The target was a DUF2750 domain-containing protein from Gammaproteobacteria: MTRRYLILAEAKSALSRNKEIEIFLGGFQVGSKNAIRWASFSASNQEVVGNVWEALDEGSEDYLDIYSFSPVSGEWDEPVKSVCASSLEQVLEELRVSNSRIVNSGIVQDEYASYLSSNT

The starting binder was a nanobody (VHH): DVQLVESGGGLVQPGGSLRLSCAASGFTVSSRPTSWFRQAPGKEREFIGAIYGSYGRTYYADSEKGRFTISRDNSKNTLYLQMNSLRPEDTAVYYCAAARFHSRLVKSDIAYWGQGTLVTVSS

The site on the target combined strand residues, including W38 and W53, a helical stretch from I66 to S68, and loops bearing Y63, F69, W76 and the acidic E58, D65, E75 and D77. The nanobody met this aromatic, negatively charged surface mainly through its CDR2 and CDR3 loops. Residue numbers run sequentially along each chain and follow no antibody scheme. All structures and outcomes below were computed predictions, and none was confirmed by experiment.

Each mutant was compared with the parent sequence, the best design up to that point. R104E changed a CDR3 arginine that lay against target W38, W53, Y67 and D77, formed a salt bridge with D77, and hydrogen-bonded to the backbone of E54, I66, Y67 and F69. The mutant scored below the parent sequence and could not be placed reliably on the target. Glutamate cannot donate hydrogen bonds to backbone carbonyls, and it would probably be repelled by D77.

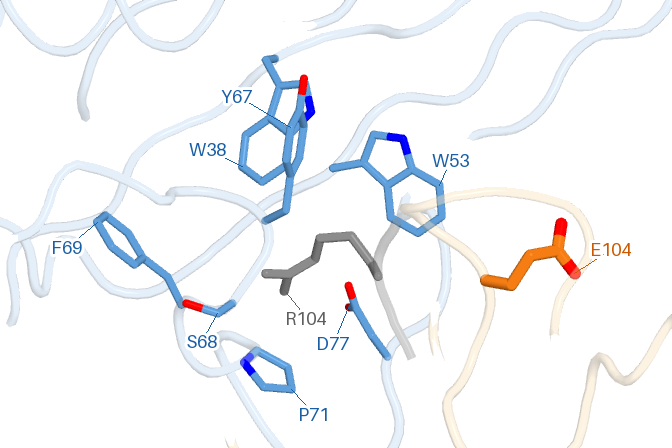
R104E laid onto the earlier design's pose, with the old side chain in gray, the new one in orange, and target residues including W38, W53, Y67 and D77 in blue. These views use one predicted model apiece and draw its polar contacts as dashes; the text follows the consensus of the predictions, so the two can differ.

Y55D replaced a CDR2 tyrosine that rested on target Y63 and hydrogen-bonded to the backbone of target D62. It scored below the parent sequence, with no dependable binding arrangement. The likely cost was trading an aromatic contact for a short, negative side chain beside an already acidic loop.

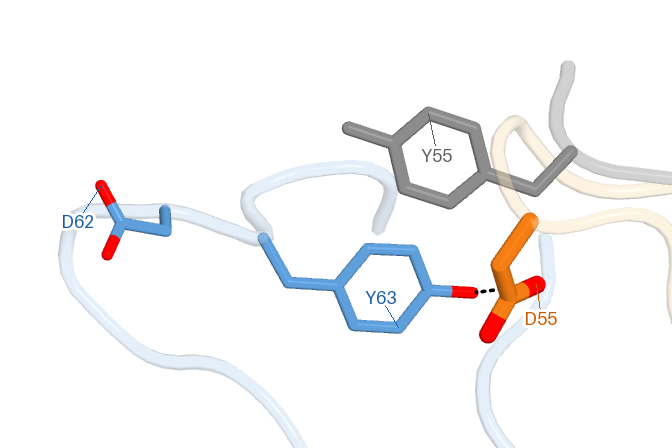
Y55D beside target D62 and Y63.

In CDR3, L105K altered a leucine that touched target W76 and shared a backbone-to-backbone hydrogen bond with D77. This mutant scored about level with the parent sequence and was not kept. The lysine lay against target W53 instead, and contacts shifted elsewhere: binder Y52 replaced F47 against W76, and binder H102 replaced S54 in bonding to D65. The gains and losses may have cancelled out.

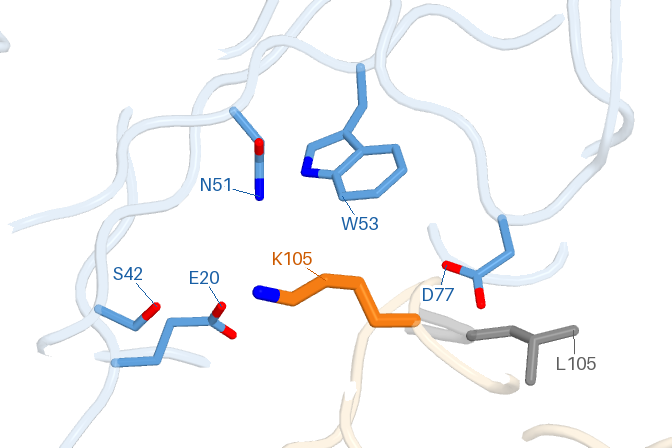
L105K near target N51, W53 and D77, with the old binder laid onto the new pose.

S103H enlarged a CDR3 serine that sat against target Y67. The mutant scored above the parent sequence and took its place. Histidine kept the Y67 contact and added a hydrogen bond to target S105, suggesting that a longer polar side chain could reach a partner that serine could not.

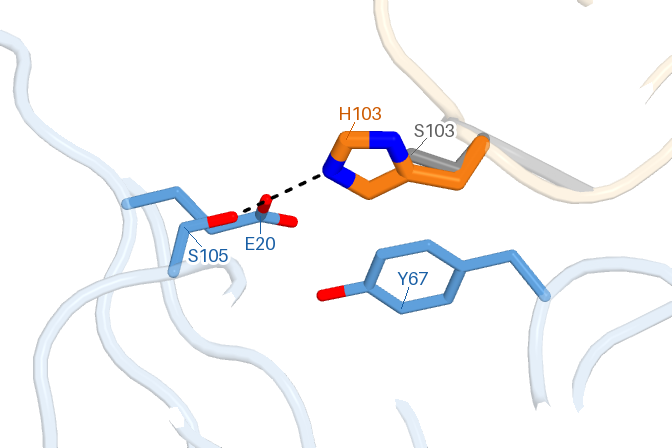
S103H with target E20, Y67 and S105.

R57K exchanged one positive residue for another in CDR2. The arginine formed a salt bridge with target E58, leaned on S68, and hydrogen-bonded to S70 and the S68 backbone. The score was essentially unchanged, and arginine stayed. Lysine preserved the S68 and S70 contacts without the salt bridge, so that particular ion pair appeared dispensable.

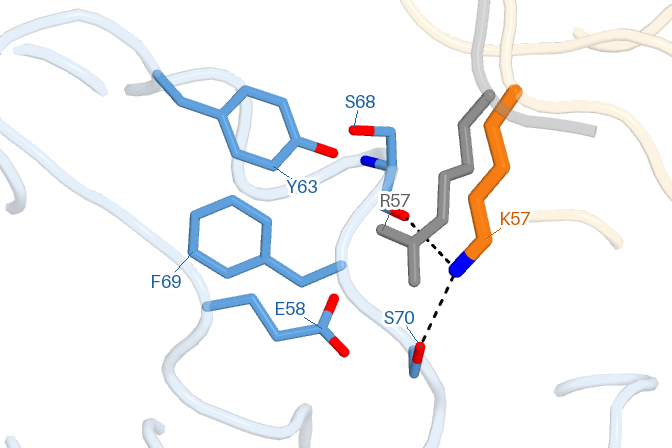
R57K with target E58, S68 and S70.

G53N added a side chain to a CDR2 glycine that only grazed target D65 and S68. It scored far below the parent sequence and yielded no trustworthy model of the complex. Such light contacts did not explain the drop. There may have been no room for asparagine, or the loop may have needed a backbone shape that glycine adopts most easily.

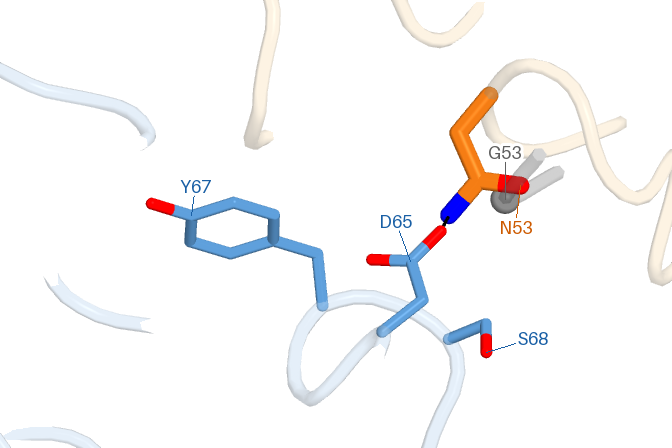
G53N near target D65, Y67 and S68.

H102N changed a CDR3 histidine lying against target W53. The result was a score below the parent sequence. Asparagine still touched W53, so no lost partner accounted for the difference, although a small amide might cover a tryptophan less well than a histidine ring does.

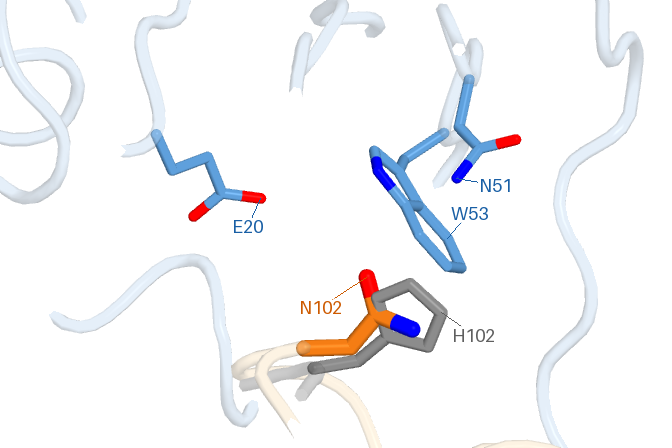
H102N with target E20, N51 and W53.

R57A cut back the CDR2 arginine that contacted target E58, S68 and S70. This mutant scored far below the parent sequence, and its position on the target was uncertain. Since lysine had been tolerated, the position seemed to need length, positive charge or hydrogen bonding, none of which alanine's side chain supplies.

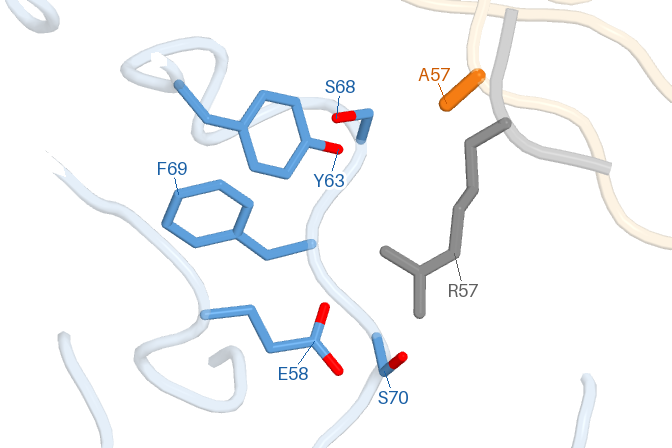
R57A with target E58, S68 and S70.

L105G removed the CDR3 side chain that touched target W76, at the residue whose backbone bonded to D77. It scored below the parent sequence. Glycine only brushed target W53 and D77. New contacts appeared elsewhere, but binder F47 lost W76, H102 lost W53, and H103 lost its bond to target S105. Lysine had also given up leucine's contacts without penalty, so the likelier problem was lost bulk or a more flexible loop.

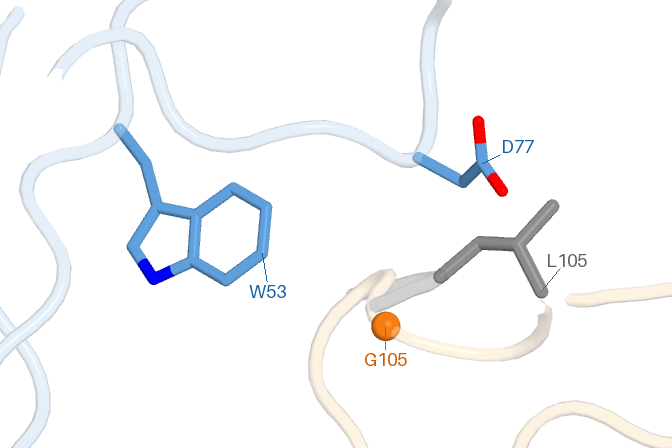
L105G near target W53 and D77, with the old binder laid onto the new pose.

S54D+H103R changed both loops at once. Binder S54 had hydrogen-bonded to target D65 through its backbone and side chain, while H103 touched target Y67 and bonded to S105. The pair scored above the parent sequence, and both mutations were carried forward. R103 retained histidine's contacts and added a salt bridge with target E20. D54 kept the backbone bond and gained a hydrogen bond to target Q109, though it brought a negative charge close to D65. The new polar contacts plausibly outweighed that repulsion, but neither mutation could be credited alone.

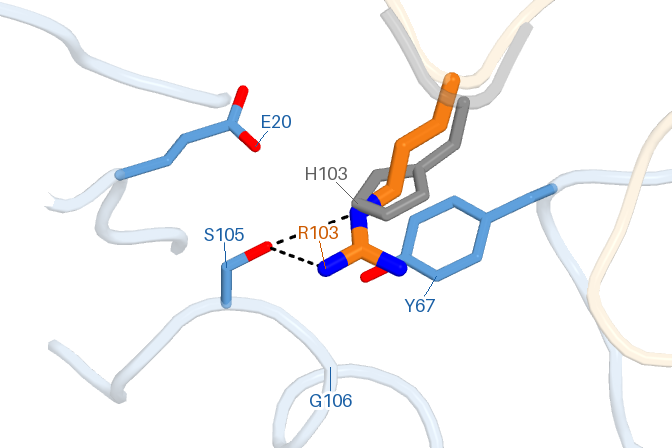
H103R with target E20, Y67 and S105.

Y59R replaced a CDR2 tyrosine that rested against target E75 and W76. Scoring above the parent sequence, it became the new parent. The arginine formed a salt bridge with target D77, touched P71, and hydrogen-bonded to the backbone of F69 and E75. Nearby, binder Y52 gained contacts with target Y67 and D77, while D54 lost both its Q109 bond and its close charge pairing with D65. A positive hydrogen-bond donor probably suited this acidic loop better than an aromatic ring did.

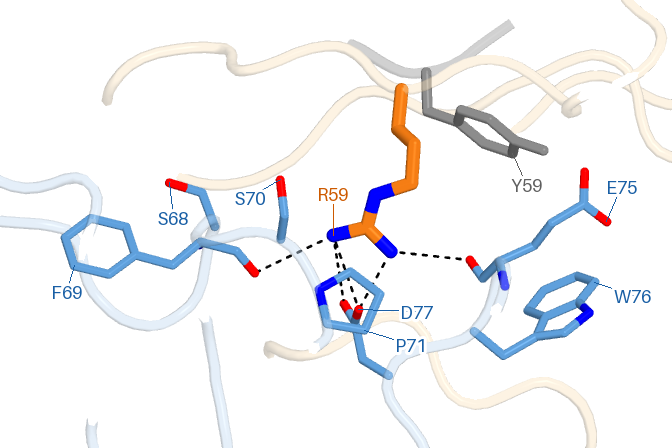
Y59R with target F69, P71, E75, W76 and D77.

R103V+R104K altered neighboring CDR3 arginines. R103 contacted target Y67 and S105, while R104 lay among W38, W53 and Y67, paired with D77, and bonded to the backbone of E54, Y67 and F69. The double mutant scored far below the parent sequence. Valine still touched Y67 but made no hydrogen bonds. Lysine preserved the aromatic contacts and the salt bridge, yet of the backbone partners it kept only F69. Lost hydrogen bonding was a likely cause, though the share owed to each mutation was unknown.

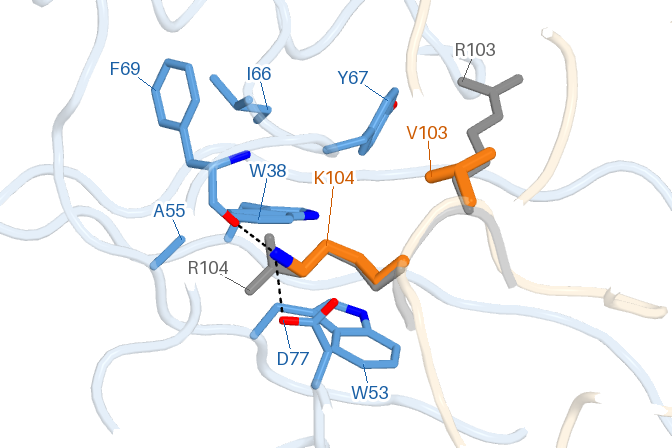
R103V+R104K with target W38, W53, Y67, F69 and D77.

Y52V shrank a CDR2 tyrosine that touched target Y67 and S68 and hydrogen-bonded to D77. The mutant scored above the parent sequence and was adopted. Valine touched only S68. Binder R59 gained a bond to the S68 backbone and left P71, while R57 lost its bonds to target Y63 and S70. The contacts gave no clear explanation, but a smaller neighbor may have let R59 settle more favorably.

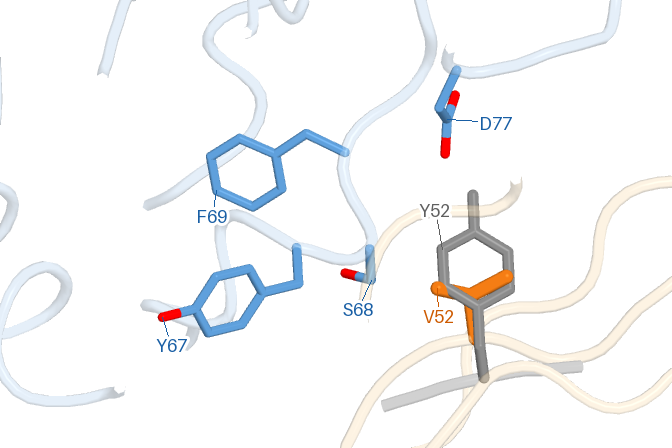
Y52V with target Y67, S68 and D77.

R57L put a hydrophobic residue in place of the CDR2 arginine, which at this stage paired with target E58 and leaned on S68. It scored below the parent sequence. Leucine lay against target Y63 and S68 and made no salt bridge. Taken with lysine and alanine in an earlier parent, this suggested that bulk did part of the job and that a long, positive side chain did it better.

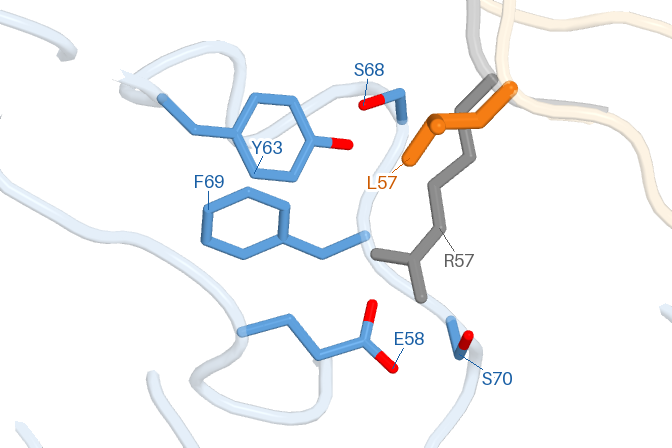
R57L with target E58, Y63 and S68.

D54K reversed the charge of a CDR2 residue whose backbone hydrogen-bonded to target D65. It scored on a par with the parent sequence, which kept its aspartate. Lysine made the same backbone bond, so side-chain charge appeared to matter little here.

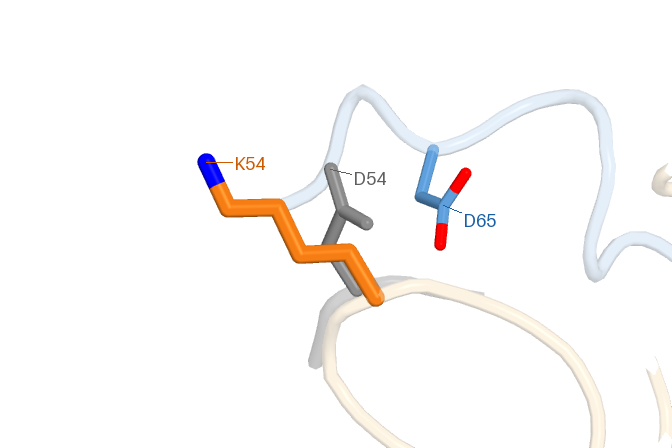
D54K beside target D65.

D54P+R104D changed both the CDR2 residue bonded to target D65 and the CDR3 arginine held among target W38, W53, Y67 and D77. The combination scored far below the parent sequence, and no reliable complex emerged. Either mutation could have been responsible: proline lacks a backbone amide hydrogen and constrains a loop, while aspartate at 104 would face the like charge of D77.

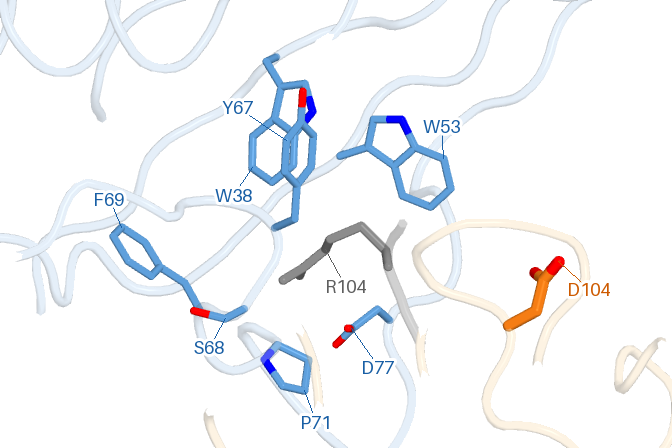
R104D laid onto the earlier design's pose, among target W38, W53, Y67 and D77.

R104Y placed an aromatic ring where the CDR3 arginine touched target W38, W53 and Y67, paired with D77, and bonded to the target backbone. The score fell far below that of the parent sequence. Tyrosine lay against the same side chains and hydrogen-bonded to target E22 and W38, but the salt bridge and backbone bonds were gone, and binder H102 lost W53. Filling this pocket was apparently not enough without arginine's charge and hydrogen-bond donors.

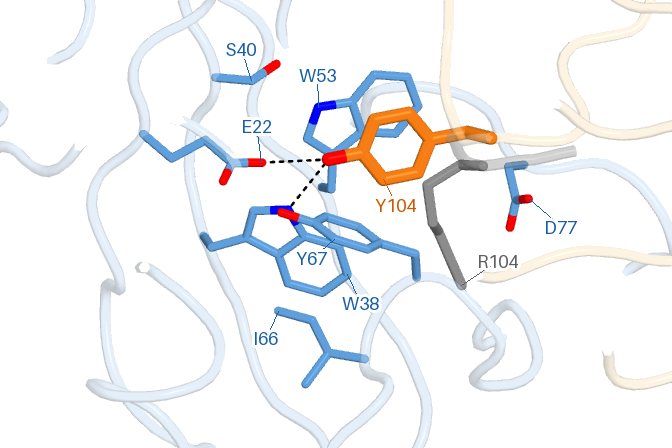
R104Y with target E22, W38, W53, Y67 and D77.

The best design overall carried Y52V+S54D+Y59R+S103R relative to the starting nanobody. It scored far above the start, and its interface was predicted with confidence.

Its sequence was: DVQLVESGGGLVQPGGSLRLSCAASGFTVSSRPTSWFRQAPGKEREFIGAIVGDYGRTRYADSEKGRFTISRDNSKNTLYLQMNSLRPEDTAVYYCAAARFHRRLVKSDIAYWGQGTLVTVSS

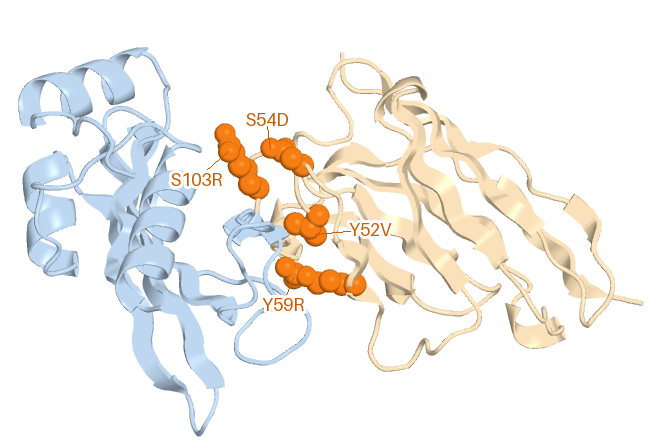
The whole final complex, with the target in pale blue, the binder in pale orange, and the side chains that differ from the start as orange spheres.

The predictions favored a binder anchored by arginine at 104, which combined contact with target W38, W53 and Y67, a salt bridge to D77, and hydrogen bonds to the target backbone. Around it, they favored arginine at 59, also facing D77, a long positive side chain at 57 near target E58 and S68, and a polar residue at 103 long enough to reach target S105. Rings were preferred at binder positions 55 and 102, against target Y63 and W53 respectively, and compact valine was preferred to tyrosine at 52. Binder F47, L105, K107 and I110 covered target W76, although of these only L105 was varied, and it tolerated lysine. Position 54 bonded through its backbone and accepted either charge.

For predicted binding, the changes to avoid were replacing R104, putting asparagine in place of G53, reducing L105 to glycine, making position 57 small or hydrophobic, and trading the rings at 55 and 102 for short polar side chains.